# Sixteen variants of a minibinder against a phage tail fiber protein

The target is a phage tail fiber protein from Nocardiopsis.

Target sequence: MTNFVADFFDPMLDTGAETAVSASLHTSLPDSRGSAEVDGGAYSRQSVTWSDASGGTLTASSGVTFSVPSDTTVSHIGFWGSGGTWKGSARLNEPQPFPSSGTLTIDPLTISLENAE
Starting binder, the first template: SVTLIMHPEFVEFVSEDEFEELEEEYEAEYNESNGVYLFEDEDGRNFLAVYDEDLGGYNIYELRFSQ

Co-folded model of the target and the binder:
């Protein structure tokens, strides 16, 4: 358990989390190598840029939009560093089904650094 | 919209001598705003090192997504 105040995290978010330079979509929980990534159609990973952290929260400068192939249900978003290094994933609040191809926009995209429970 | 939660998860305590080796190996960056070192290992995992005055060394945490 840690008990840091929220603004303690802002320099760490700016230095550490901003190393995540692209995002990906996944159809199930990825492993430590970024498994289960969406593939096909016009899908590709999308670049992410970040605004300065504030109040323990880092926000992408703009929304991130993906092309999603048909017959695909997106459940997770993943993050990658320069050179393709896997950074981690998070579960979407709700799975997003695409019976027909379409687009998925994540806006806003935020990372919050919080004390561990 | 999507909000991801990251947590600093404790990894280990290292002595000052042990941290000096980590600092050199991973080119740890000191942040003057909060007095904490940040570094990334060869697998792309991000860590912070927080000095513990009582123990005379550093508590190492990994920044991990929790959801």
């Amino acid at each position: 358990m840690t008990n840091f105040v929220a603004d303690f995290f802002d320099p760490m978010l700016d230095t550490g989390a901003e190393t995540a330079v692209s995002a990906s979509l996944h159809t199930s929980l990825p492993d430590s190598r970024g498994s289960a990534e969406v593939d096909g159609g016009a899908y590709s990973r999308q670049s992410v840029t970040w605004s300065d952290a504030s109040g323990g929260t880092l926000t992408a400068s703009s929304g991130v939009t993906f092309s999603v192939p048909s017959d695909t249900t997106v459940s997770h978003i993943g993050f990658w560093g320069s050179g393709g290094t896997w950074k981690g994933s998070a579960r979407l609040n709700e799975p997003q089904p695409f019976p027909s191809s379409g687009t998925l926009t994540i806006d806003p995209l935020t990372i919050s650094l919080e004390n561990a429970e | 919209s999507v909000t991801l939660i990251m947590h600093p998860e404790f990894v280990e305590f290292v002595s000052e001598d042990e941290f000096e080796e980590l600092e050199e190996e991973y080119e740890a960056e000191y942040n003057e705003s909060n007095g904490v070192y940040l570094f990334e290992d060869e697998d792309g995992r991000n860590f912070l090192a927080v000095y513990d005055e009582d123990l005379g060394g550093y508590n190492i945490y990994e920044l991990r997504f929790s959801q």

Every structure and every outcome described here is computed; none has been measured.

1. The first variant carries M to Q at position 6, and the result is a predicted loss, so the template stays. In the template, the binder's M6 sits in strand 1, with its side chain against the target's I111 and L113 and its backbone hydrogen-bonded to S112 and E114. The variant's pose is too uncertain to read new contacts. A likely reason is that glutamine's polar side chain suits two greasy neighbors less well than methionine does.

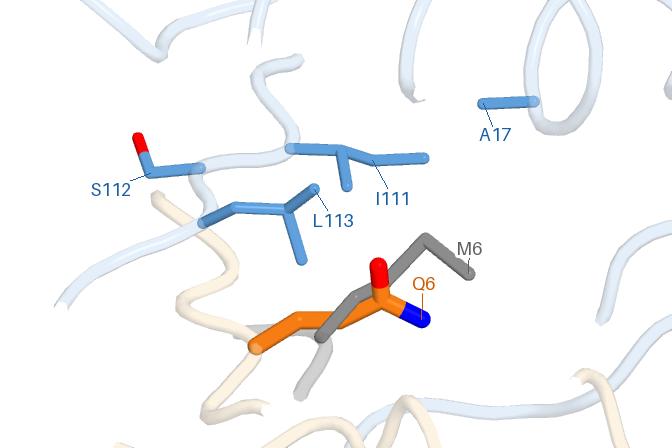
M to Q at position 6, with the old side chain gray, the new one orange and target residues A17, I111, S112 and L113 blue. Dashes in these pictures mark polar contacts in a single prediction; the description keeps to bonds found in a majority of the models.

2. Next comes P to L at position 8, and predicted affinity falls; the template is unchanged. P8, late in binder strand 1, touches the target's T2 and F9. The model does not settle on a reliable placement for L8. The contacts leave this loss unexplained, since a greasy leucine could plausibly suit F9.

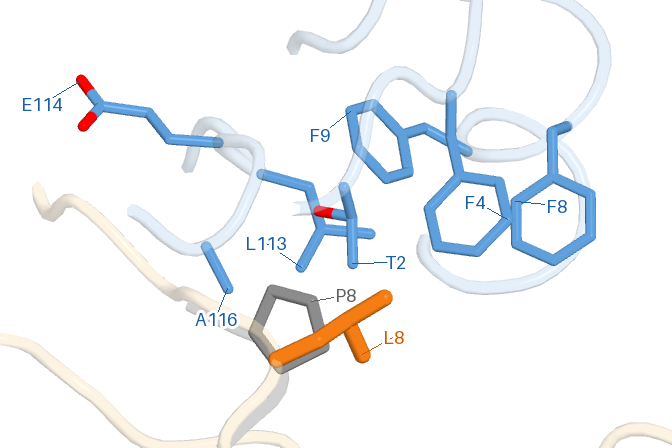
P to L at position 8, near target residues T2, F4, F8, F9, L113, E114 and A116.

3. This variant combines two substitutions, S to I at position 1 and N to H at position 34. Together they are predicted to destabilize the complex, and neither is kept. In the template, S1 rests on the target's P108, while N34, in a loop, uses its side chain to hydrogen-bond the backbone of F8. The new contacts cannot be read with confidence. Histidine's different shape may disturb the bond to F8, but the pair was tested only together, so the loss cannot be assigned to either one.

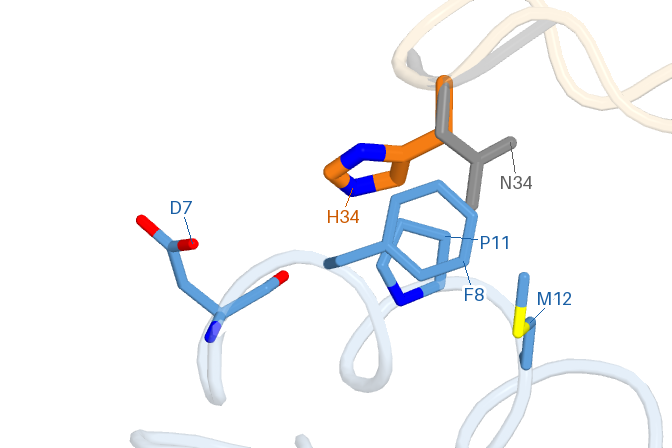
N to H at position 34, laid onto the earlier design's pose, near target residues D7, F8, P11 and M12.

4. G to N at position 44 gives a predicted loss, and the template keeps its glycine. G44 lies in binder strand 4, where its backbone hydrogen-bonds the target's K87. What becomes of that bond is unclear, because the variant's pose is not dependable. Glycine has no side chain, so the bulk that asparagine adds may be poorly tolerated here.

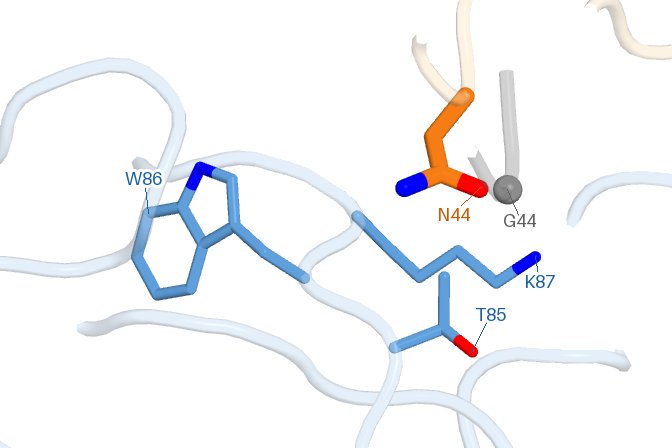
G to N at position 44, near target residues T85, W86 and K87.

5. With E to Q at position 29, predicted affinity is essentially unchanged, and the template stands. E29, in binder strand 2, only grazes the target's T15, and the model gives no trustworthy contact for Q29. Removing a charge probably matters little where the side chain does so little to begin with.

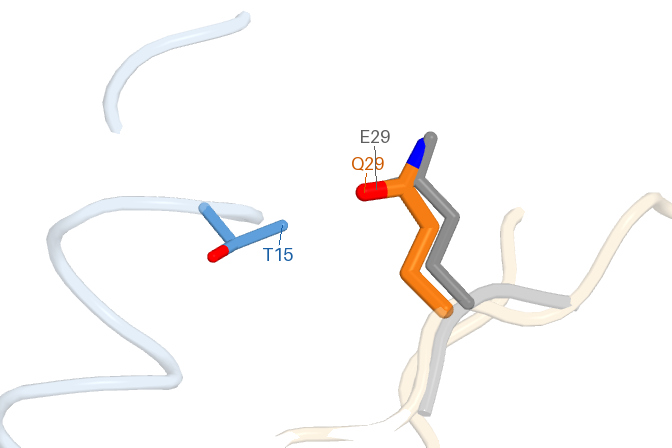
E to Q at position 29, near target residue T15.

6. L to A at position 4 brings a large predicted gain and becomes the new template. L4, in the middle of binder strand 1, packs against the target's F79, A90 and I111. A4 gives up A90 but keeps the other two, along with the backbone hydrogen bonds to T110 and S112. Elsewhere, V2 adds a backbone hydrogen bond to T110, and N46 now hydrogen-bonds T19 and K87, while P8 loses F9. The smaller side chain may let the strand sit more comfortably against the target.

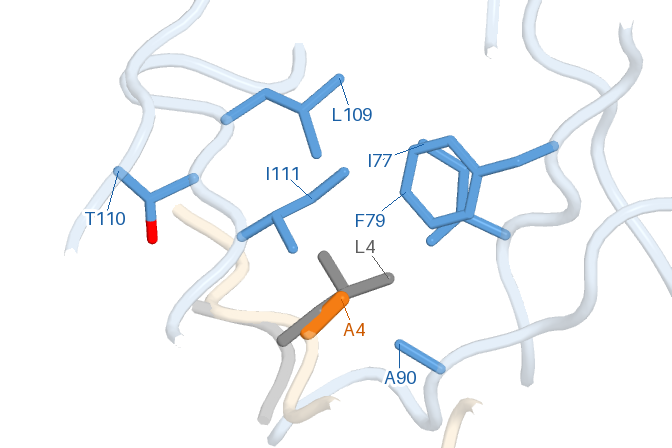
L to A at position 4, near target residues I77, F79, A90, L109, T110 and I111.

7. N to W at position 46 leaves predicted affinity about where it was, so the template remains. N46, in binder strand 4, packs on the target's G16 and hydrogen-bonds T19 and K87. W46 keeps the bond to T19 and loses the one to K87, but it bonds the backbone of G16 and packs on G16, A17 and K87. E29 also comes to rest on T15. The large ring's extra packing may roughly offset the lost hydrogen bond.

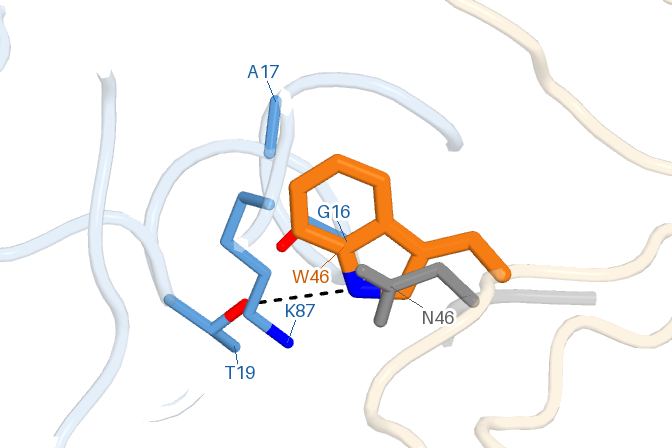
N to W at position 46, near target residues G16, A17, T19 and K87.

8. M to Y at position 6 causes a large predicted loss and is dropped. The template's M6 still packs on the target's I111 and L113, with backbone bonds to S112 and E114. No dependable contacts can be read for Y6. Tyrosine is much bulkier than methionine, and the space here may not accommodate it.

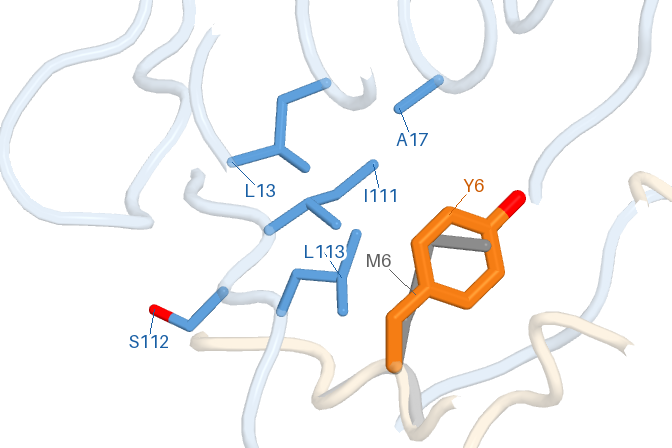
M to Y at position 6, near target residues L13, A17, I111, S112 and L113.

9. For L to R at position 38, no clear change is predicted, and the template is retained. L38, in binder strand 3, packs on the target's M12 and T15. R38 swaps M12 for T19 and brings its positive charge near that of K87. Nearby, P8 trades T2 for F9 and M12, N31 exchanges its packing on P11 for a hydrogen bond to T15, and N34 loses its bond to the backbone of F8. The repulsion between like charges may be balanced by the contacts gained.

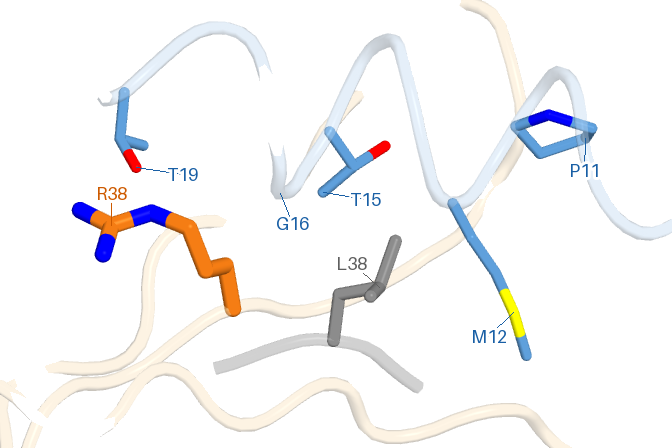
L to R at position 38, near target residues P11, M12, T15, G16 and T19.

10. A to T at position 4 is predicted to destabilize the complex severely, so alanine stays in the template. A4 lies against the target's F79 and I111, and its backbone bonds T110 and S112. The position of T4 is too uncertain to interpret. Threonine is both larger and more polar than alanine, and either property could count against it beside these greasy residues.

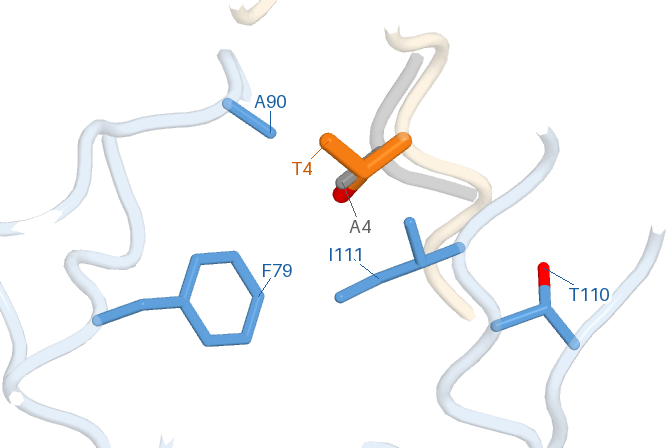
A to T at position 4, near target residues F79, A90, T110 and I111.

11. Two substitutions arrive together, M to Q at position 6 and L to F at position 38. The pair yields a predicted gain and becomes the new template. Q6 keeps I111 and the backbone bonds to S112 and E114 but leaves L113. F38 gives up M12, holds T15, and adds G16 and T19. Around them, N31 reaches M12 and E40 touches T19, while N46 no longer packs on G16 and E29 comes close to the target's E18, a like charge. Phenylalanine's broad ring may account for the added packing at position 38. M to Q alone gave a loss on the first template, but L to F was never tried alone, so the credit stays with the pair.

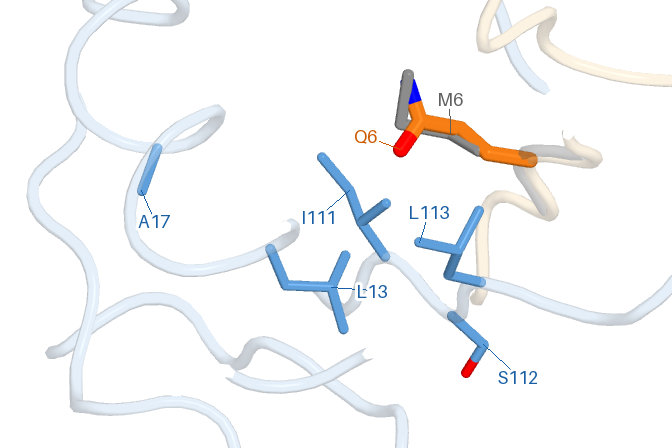
M to Q at position 6, near target residues L13, A17, I111, S112 and L113.

12. N to Q at position 46 lowers predicted affinity, and the template does not change. N46 hydrogen-bonds the target's T19 and K87. Q46 keeps T19 but replaces K87 with the backbone of G16, on which it also packs. F38 loses T19, although E29 moves clear of E18. The longer side chain may simply reach past the better partner; W46 lost K87 too, but it had a large ring to compensate.

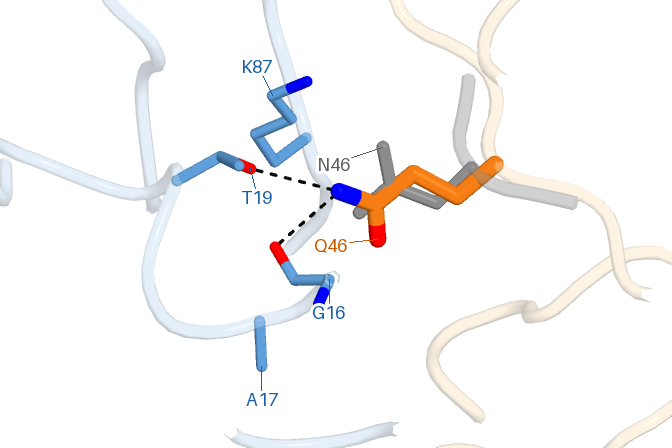
N to Q at position 46, near target residues G16, A17, T19 and K87.

13. N to I at position 31 makes little predicted difference and is not carried forward. N31, in binder strand 2, packs on the target's P11 and M12; I31 keeps P11 and takes T15 in place of M12, while N34 also picks up P11. One modest set of contacts replaces another, which may be why the greasier side chain brings no benefit.

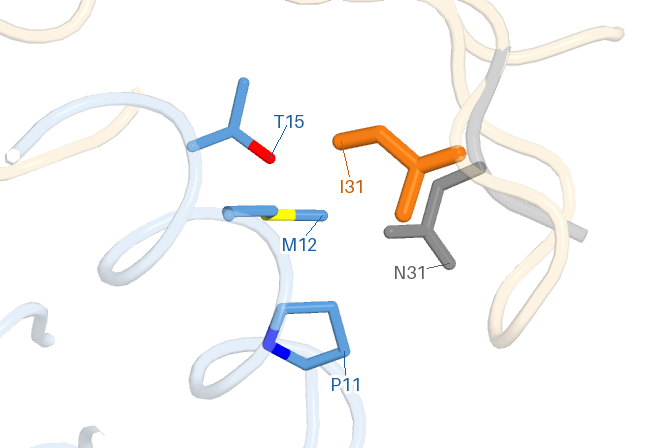
N to I at position 31, near target residues P11, M12 and T15.

14. N to P at position 46 produces a large predicted loss, leaving the template as it was. The hydrogen bonds from N46 to the target's T19 and K87 disappear, and P46 makes no lasting contact of its own. Proline lacks asparagine's side-chain amide, so it cannot replace those bonds.

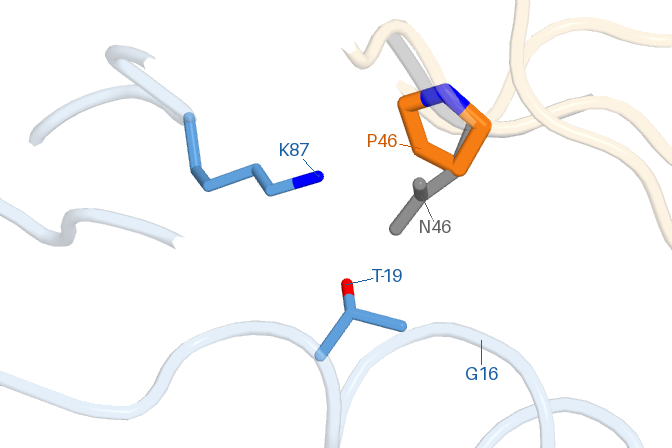
N to P at position 46, near target residues G16, T19 and K87.

15. P to F at position 8 sharply reduces predicted affinity, so the template keeps its proline. That is surprising from the contacts alone: P8 packs on the target's F4 and F9, whereas F8 of the binder touches F4, F8, F9, M12 and L113. N46 also gains a bond to the backbone of G16, and E29 moves away from E18; only E40's contact with T19 is lost. The contacts do not explain the result, though the ring's bulk may carry a cost they do not show.

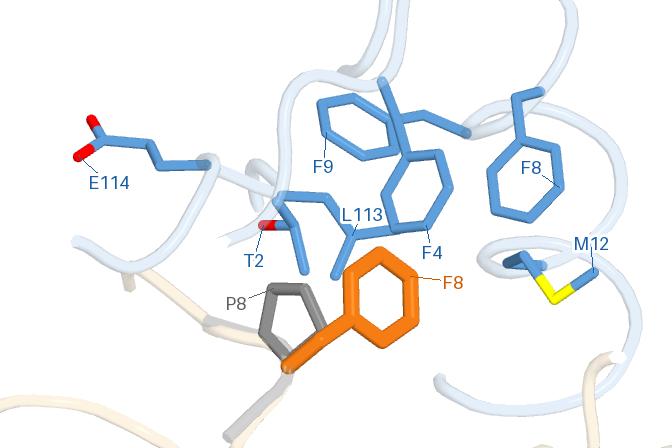
P to F at position 8, near target residues T2, F4, F8, F9, M12, L113 and E114.

16. P to L at position 8 returns on the current template, and this time it is predicted to stabilize the complex, becoming the new template. L8 leaves F4, keeps F9, and adds the target's F8, M12 and L113. N31 exchanges M12 for packing and a hydrogen bond at T15, N34 shifts its bond from the backbone of F8 to that of P11, and E29 no longer sits near E18. Leucine is greasy enough for this pocket yet smaller than phenylalanine, which may be why it fares better. The same substitution lost on the first template, so its value seems to depend on the changes made since.

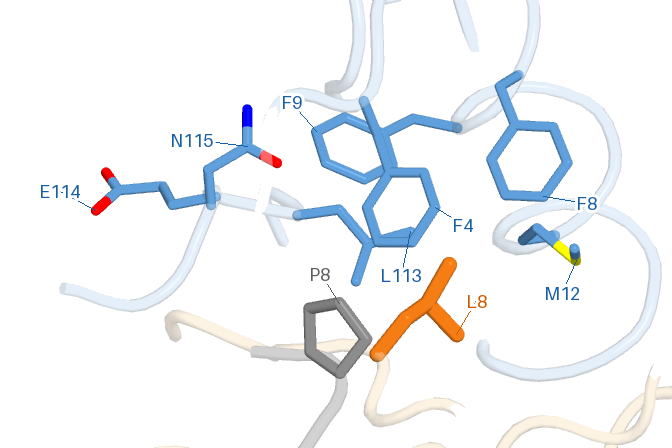
P to L at position 8, near target residues F4, F8, F9, M12, L113, E114 and N115.

The last template is the overall best, with a large predicted gain over the starting binder. It carries four substitutions: L to A at position 4, M to Q at 6, P to L at 8 and L to F at 38.

Final binder: SVTAIQHLEFVEFVSEDEFEELEEEYEAEYNESNGVYFFEDEDGRNFLAVYDEDLGGYNIYELRFSQ

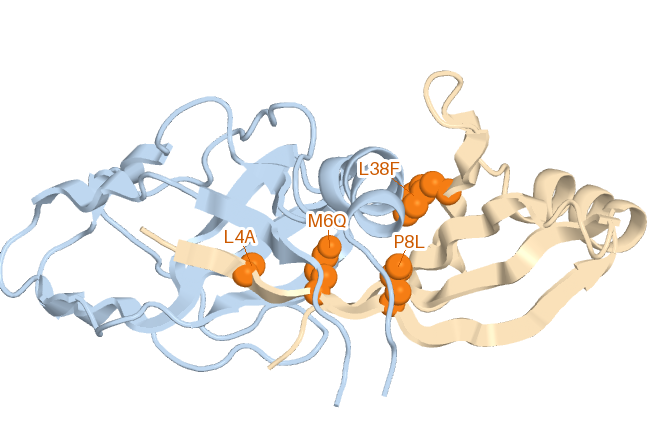
The whole final complex, with the target pale blue, the binder pale orange and the side chains that differ from the start shown as orange spheres.

**What this target wants from a binder**

The predictions favor a binder whose first strand, positions 2 to 6, pairs through its backbone with the target's P108 to E114. Within it, position 4 wants a small, greasy side chain: alanine beats both leucine and threonine. Position 6 tolerates methionine or glutamine but not tyrosine, and glutamine succeeds only alongside phenylalanine at 38. Position 8 favors leucine against F8, F9, M12 and L113, at least in the final context, while phenylalanine there is best avoided.

Across the sheet, position 38 accepts leucine or arginine about equally, and phenylalanine does well as part of a pair. Position 46 favors asparagine, which can hydrogen-bond K87; tryptophan is tolerated, glutamine is weaker and proline should be avoided. Glycine is the safer choice at 44. Positions 29 and 31 appear forgiving. E40, which forms a salt bridge with K87, and the greasy contacts of Y61, L63 and F65 were never varied, so keeping them is a sensible default, not a tested lesson.